# Design review: a minibinder for Autophagy-related protein 8

The target is Autophagy-related protein 8.

Target sequence: MRSQFKDDFSFEKRKTESQRIREKYPDRIPVICEKVDKSDIAAIDKKKYLVPSDLTVGQFVYVIRKRIKLSPEKAIFIFIDEILPPTAALMSTIYEEHKSEDGFLYITYSGENTFGTVFPF

Starting binder sequence: GLSDIEQLKLWFRIIEFYEEQERILRAAGIKGARLQRVLRAKRAVEKVLRKKKRAVFDGPENQ

Co-folded model of the target and the binder:
């Protein structure tokens, strides 16, 4: 899955930025959140989030739902490395396991299941 | 006082409580006034939570 953020910024710029964030805000994790290109769900215009490390995945998904103004009856699917993360997991745990080499955690969202069987949020 | 992050976490606990209450009532087939009271409370909490989310995610540190 190709990231627009990775297309827009060199590896060195992304790595420098993630290191700056982690040094200045050690209680937050740097997250890039982008729509899957083909999904019919609303695109979010803010991609970079400094997420408190002890929020759960489900709490962060709530933030994303509200920023895209997704109707309560509509599903959203969240993917990290093409897998659905556990909703009760801490964002810090997910970060340590799935962060990219540039120091960002990359999350994609879709209005439809594009990677197999998942349970919607 | 509580920091913006601590307040956000507090209000997440509150919204999660009302989401659970809503789920319980709907699964039990309960409708009407009891469900409407929970939905009104949930909407009120969502308004506060929106403000707390903006403080955490739209502040200067996110530029």
């Amino acid at each position: 899955m190709r990231s627009q953020f990775k297309d827009d910024f060199s590896f060195e710029k992304r790595k420098t930025e993630s290191q700056r964030i982690r040094e200045k805000y050690p209680d937050r994790i740097p997250v890039i959140c982008e729509k899957v290109d083909k999904s019919d769900i609303a695109a979010i215009d803010k991609k970079k989030y400094l997420v408190p490390s002890d929020l759960t995945v489900g709490q962060f998904v709530y933030v994303i739902r509200k920023r895209i103004k997704l109707s309560p009856e509509k599903a959203i699917f969240i993917f990290i490395d093409e897998i659905l993360p556990p909703t009760a997991a801490l964002m810090s745990t997910i970060y340590e396991e799935h962060k990219s080499e540039d120091g960002f955690l990359y999350i994609t969202y879709s209005g439809e299941n594009t990677f197999g069987t998942v349970f919607p949020f | 006082g509580l920091s913006d992050i601590e307040q956000l976490k507090l209000w997440f606990r509150i919204i999660e409580f009302y989401e659970e209450q809503e789920r319980i009532l709907r699964a039990a087939g309960i409708k009407g006034a009891r469900l409407q009271r929970v939905l009104r409370a949930k909407r009120a909490v969502e308004k506060v939570l929106r403000k707390k989310k903006r403080a955490v995610f739209d502040g200067p540190e996110n530029q």

All structures and binding effects described here are computed predictions, not measurements.

## 1. F57→V

Here's what F57→V does to this binder: it sharply lowers predicted affinity. In the starting design, F57 on the binder's second helix rests against target V51, P52 and V63. With valine, the mutant has no reliable bound arrangement. The smaller side chain probably cannot span this hydrophobic patch, and the starting design remains the parent.

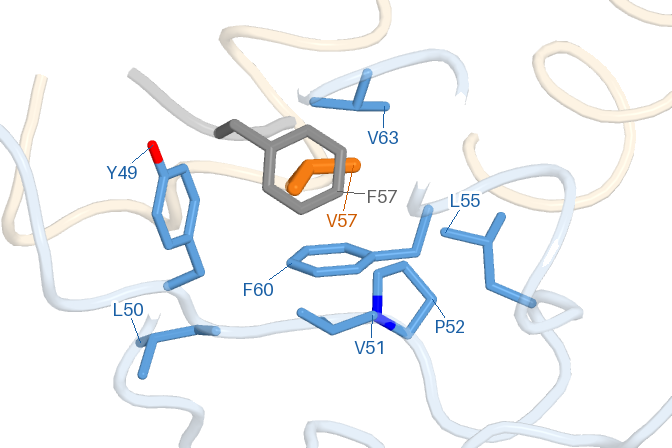
F57→V, with the old side chain in gray, the new one in orange, and target residues including V51, P52 and V63 in blue. The close-ups each come from a single predicted structure, whose polar contacts are dashed; some don't hold up in repeat predictions, and the text doesn't count them.

## 2. D58→E

After D58→E, the binder is predicted to bind far more loosely. The parent's D58, at the end of helix 2, forms a salt bridge with target R67, whereas the mutant cannot be placed on the target with confidence. Glutamate keeps the charge but adds a methylene, which suggests that reach and geometry matter here. D58 stays.

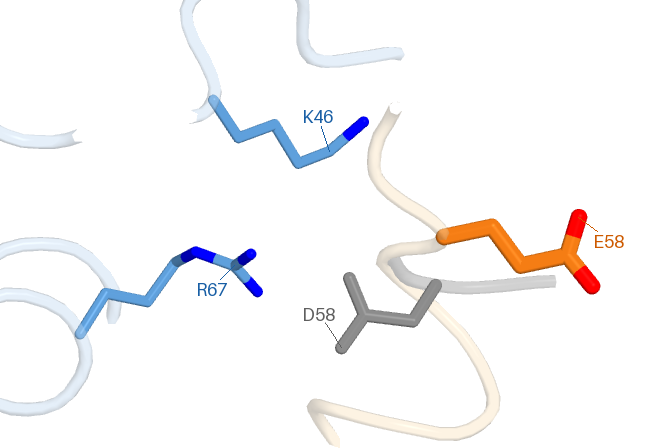
D58→E near target K46 and R67, with the mutant overlaid on the parent's pose.

## 3. I15→F

For this binder, I15→F is predicted to help binding greatly. I15, on helix 1, has no consistent contact with the target, while phenylalanine lies against target Y62. The larger ring plausibly reaches an aromatic surface that isoleucine misses.

Elsewhere, binder E46 gains a hydrogen bond to target Y62, and the backbone of binder F57 gains one to target K46. Binder N62 loses its hydrogen bonds to target K46 and L50. This mutant becomes the parent.

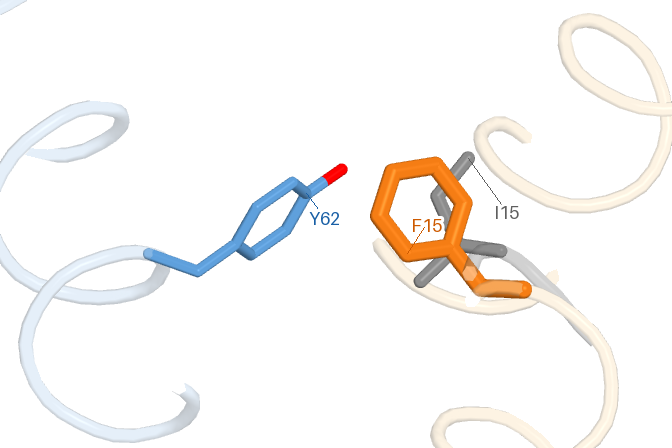
I15→F beside target Y62.

## 4. I5→A and E61→D

Here's what I5→A and E61→D do together: they greatly lower expected affinity. In the parent, I5 on helix 1 touches target R28 and P52. Binder E61, in the tail after helix 2, lies against target Y25 and R28 and pairs with the arginine's charge.

Both swaps shorten a side chain near target R28, and no dependable complex emerges. Either or both could be responsible, and neither is kept.

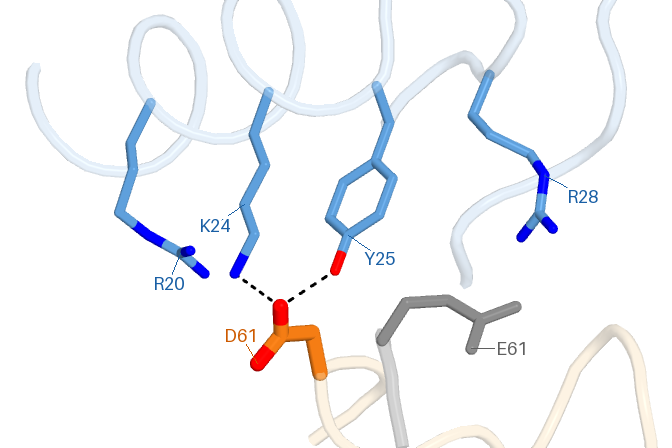
E61→D with target R20, K24, Y25 and R28.

## 5. V56→E

After V56→E, the binder is expected to bind much more weakly. The parent's V56, on helix 2, sits against target P52 while its backbone hydrogen-bonds to target R28. The mutant's position on the target is uncertain. Although an arginine is nearby, putting a carboxylate against the nonpolar proline ring is probably costly. V56 is retained.

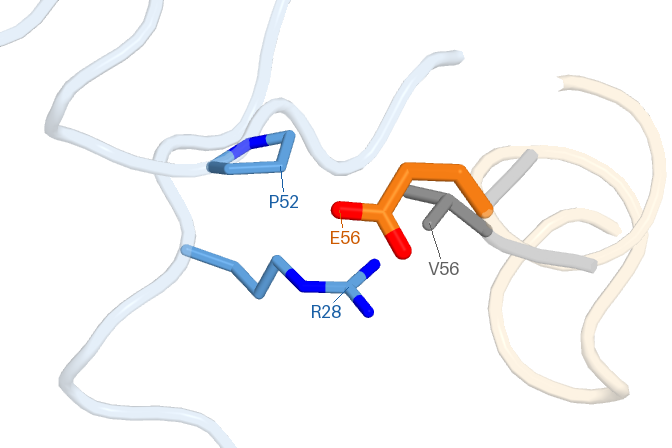
V56→E near target R28 and P52.

## 6. E61→P

For this binder, E61→P is expected to hinder binding. Proline in the tail still touches target Y25 and picks up target L50, but glutamate's packing and salt bridge with target R28 disappear. The new nonpolar contact apparently does not make up for them, and proline may also constrain the tail. The parent keeps E61.

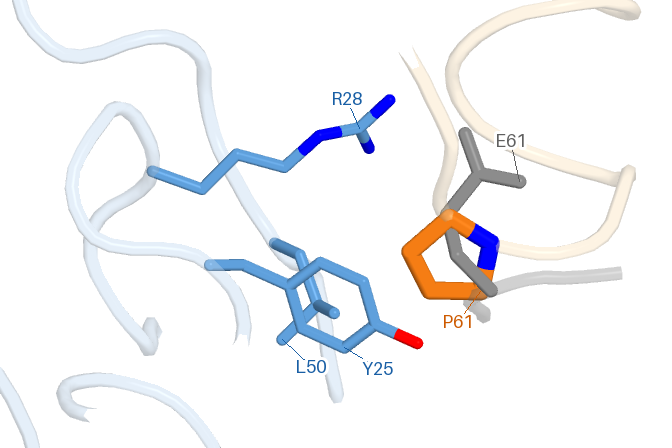
E61→P among target Y25, R28 and L50.

## 7. F12→L

Here's what F12→L does to this binder: it lowers modelled affinity. From helix 1, F12 contacts target L55, Q59 and Y62. Leucine holds on to Q59 and Y62 but loses L55, and the backbone hydrogen bond from binder F57 to target K46 also goes. Leucine is suitably hydrophobic but seems too small to fill this site, and the swap is dropped.

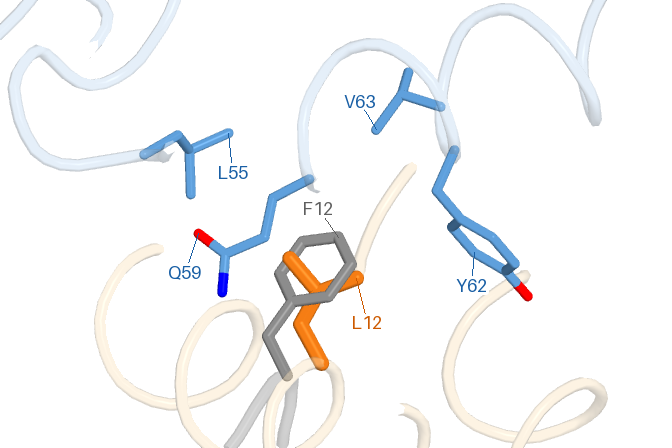
F12→L with target L55, Q59, Y62 and V63.

## 8. F12→W

After F12→W, the binder is predicted to bind far less tightly. Where the parent's phenylalanine fits against target L55, Q59 and Y62, tryptophan yields no well-defined complex. Its larger ring system may crowd the site. Taken with the leucine mutant, this suggests a narrow preference for phenylalanine's size and shape. F12 stays.

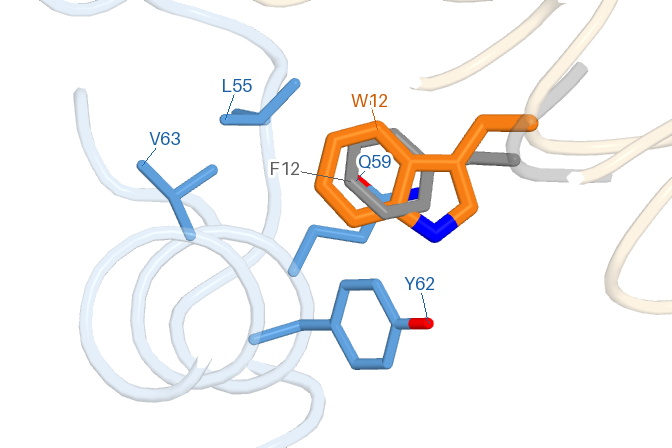
F12→W beside target L55, Q59, Y62 and V63.

## 9. F12→T and E46→M

For this binder, combining F12→T and E46→M is predicted to hinder binding severely. Threonine removes the ring that meets target L55, Q59 and Y62. On helix 2, methionine removes the carboxylate that hydrogen-bonds to target Y62 and forms a salt bridge with target K66.

The mutant lacks a trustworthy binding mode. The earlier swaps at binder position 12 make threonine a reasonable suspect, but its effect cannot be separated from methionine's. The parent is unchanged.

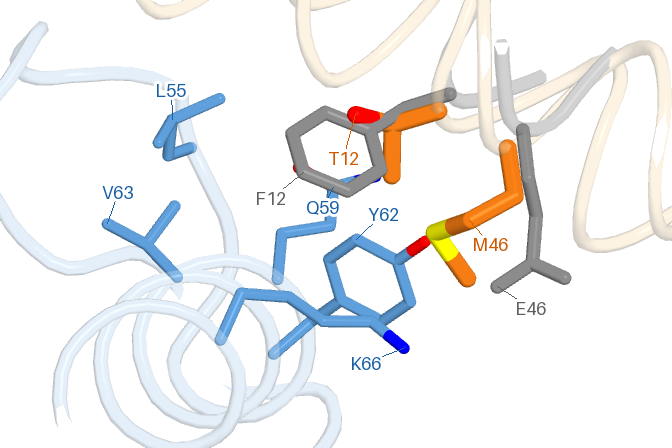
F12→T and E46→M overlaid on the parent's pose, with target L55, Q59, Y62, V63 and K66.

## 10. K53→V

Here's what K53→V does to this binder: it raises predicted affinity. K53, on helix 2, lies against target V63 and K66, and valine keeps only the V63 contact. A compact nonpolar side chain probably suits that neighbor, and the swap also removes a positive charge from beside the target's lysine.

In addition, binder E46 now rests against target Y62, and the backbone of binder N62 regains its hydrogen bond to target K46. This mutant, carrying F15 and V53, becomes the parent.

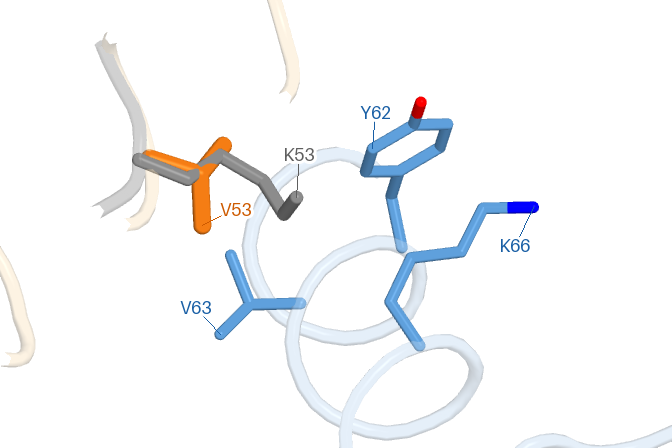
K53→V near target Y62, V63 and K66.

## 11. K9→L and R50→D

After K9→L and R50→D, the binder is predicted to bind tighter. On helix 1, leucine gives up K9's salt bridge with target D54, but still touches that residue and adds target L55. On helix 2, R50 holds a positive charge close to target K66. Aspartate instead nestles against that lysine, forms a salt bridge with it and hydrogen-bonds to target Y62.

Meanwhile, binder E46 loses its hydrogen bond and packing with target Y62, and binder F57 loses contact with target L55. Turning repulsion into attraction and adding hydrophobic contact are both plausible benefits, but neither swap is tested alone. Both go forward in the new parent.

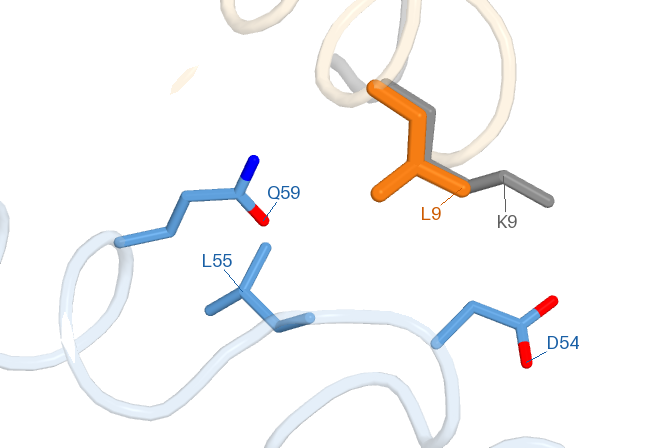
K9→L with target D54, L55 and Q59.

## 12. E46→F

For this binder, E46→F is computed to hinder binding. Phenylalanine gains contact with target Y62 at the expense of glutamate's salt bridge to target K66, and binder D50 loses its hydrogen bond to the same tyrosine. These polar interactions appear to be worth more than another ring on this side of target Y62. E46 is retained.

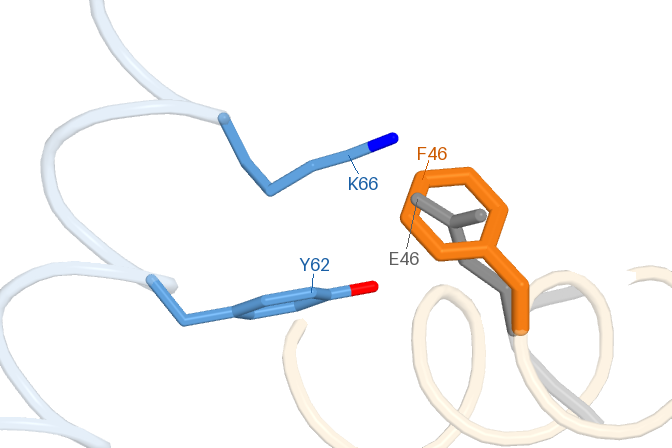
E46→F beside target Y62 and K66.

## 13. E16→T and V56→W

Here's what the pair E16→T and V56→W does: it lowers predicted affinity steeply. The parent's E16, on helix 1, lies along target Q59 and hydrogen-bonds to it. Binder V56 touches target P52 and bonds through its backbone to target R28.

No convincing placement is found for the mutant. Threonine may fall short of the glutamine, and tryptophan may be too bulky beside the proline, but their shares of the loss are unknown. Neither is carried forward.

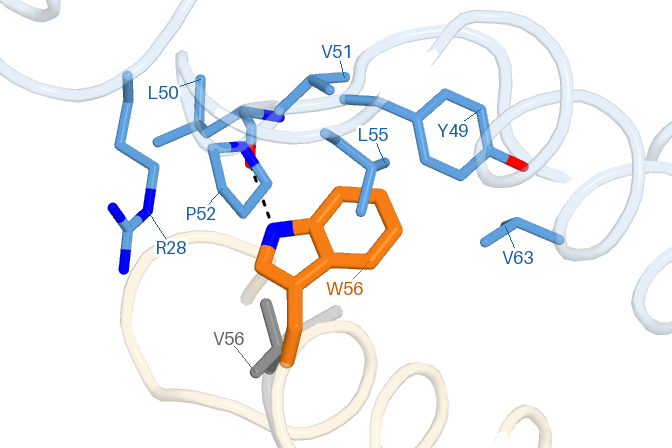
V56→W among target residues including R28, L50 and P52.

## 14. F57→W and D58→E

After F57→W and D58→E, the binder is expected to bind more loosely. Tryptophan preserves F57's contacts with target Y49, V51, P52 and V63 and extends to L55, while binder E46 gains contact with target Y62. Binder E58, however, loses D58's salt bridge to target R67 and finds no lasting partner.

That loss is consistent with the earlier result for D58→E alone, although the parents differ and tryptophan's own effect remains unresolved. The parent keeps F57 and D58.

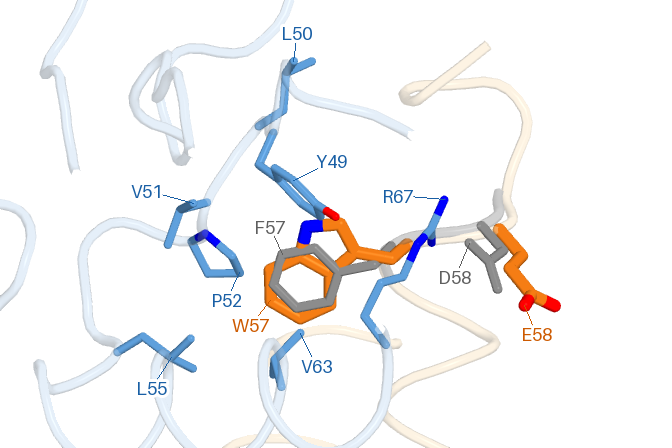
F57→W and D58→E with target residues including Y49, P52, L55, V63 and R67.

## 15. E46→Q and G59→A

For this binder, E46→Q with G59→A is predicted to be roughly binding-neutral. Glutamine exchanges the salt bridge to target K66 for a hydrogen bond to target Y62. At binder position 59 in the tail, neither glycine nor alanine engages the target consistently. The backbone hydrogen bond from binder V56 to target R28 is also lost. The gains and losses may simply offset each other, and the parent stands.

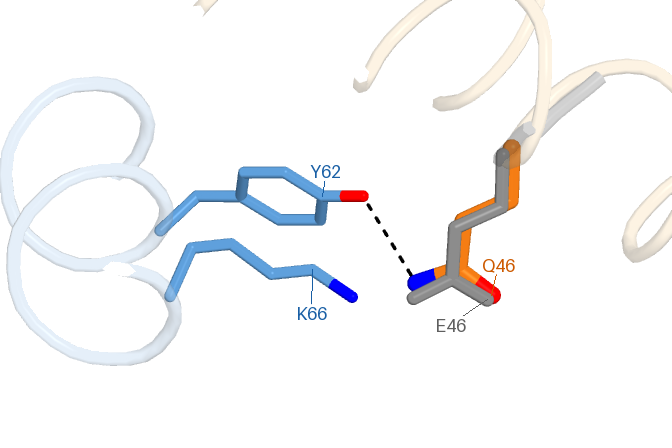
E46→Q near target Y62 and K66.

## 16. Q36→K

Here's what Q36→K does to this binder: it leaves expected affinity about the same. Position 36 is on helix 2, and neither glutamine nor lysine makes a persistent contact with the target. The added charge is probably too distant to matter. The swap is not adopted.

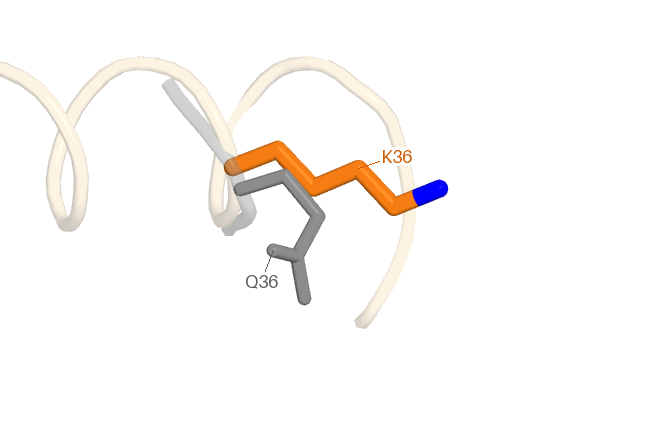
Q36→K, with no target residue close enough to be drawn.

## 17. K31→S

After K31→S, the binder is predicted to bind much as before. This residue sits in the loop between the helices and has no regular target partner in either form. A backbone hydrogen bond appears from binder Q63 to target K48, which the contacts at the swapped position do not explain. The parent is retained.

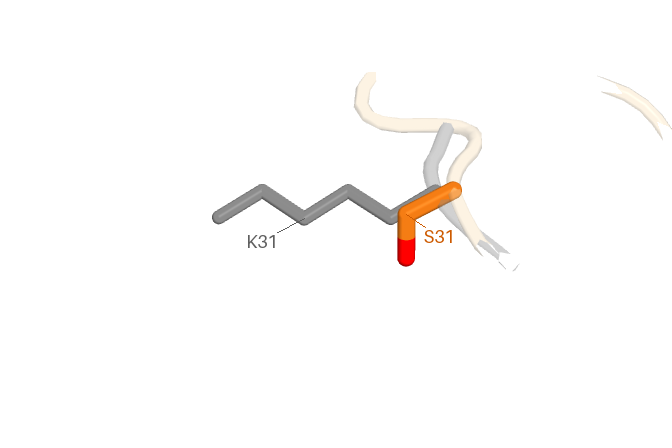
K31→S, with no target residue near enough to show.

## What the target wants from a binder

The best design is mutant 11, which carries K9→L, I15→F, R50→D and K53→V. It is predicted to bind far better than the starting design, and its interface is modelled with confidence.

Final binder sequence: GLSDIEQLLLWFRIFEFYEEQERILRAAGIKGARLQRVLRAKRAVEKVLDKKVRAVFDGPENQ

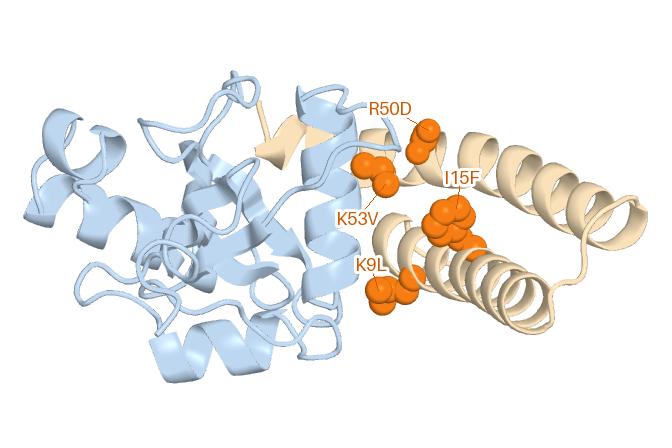
The whole final complex, with the target in pale blue, the binder in pale orange and the side chains that differ from the start as orange spheres.

On binder helix 1, the predictions favor phenylalanine at position 12, against target L55, Q59 and Y62, and at position 15, against target Y62. Binder I5 and L9 extend the nonpolar face and E16 hydrogen-bonds to target Q59, although the evidence for these positions comes only from paired swaps.

On helix 2, they favor small hydrophobic residues at binder positions 53 and 56 and an aromatic ring at 57, together covering the surface around target P52 and V63. Acidic side chains meet the surrounding positive charges: binder E46 and D50 pair with target K66, binder D58 with target R67, and E61 in the binder's tail with target R28. Glutamine appears tolerable at binder position 46, and the swaps tried at 31 and 36 matter little.

Within the binder, the predictions argue against shrinking or enlarging F12, reducing F57 to valine and lengthening D58. They also disfavor phenylalanine at 46, glutamate at 56, proline at 61 and, probably, positive charge beside target K66.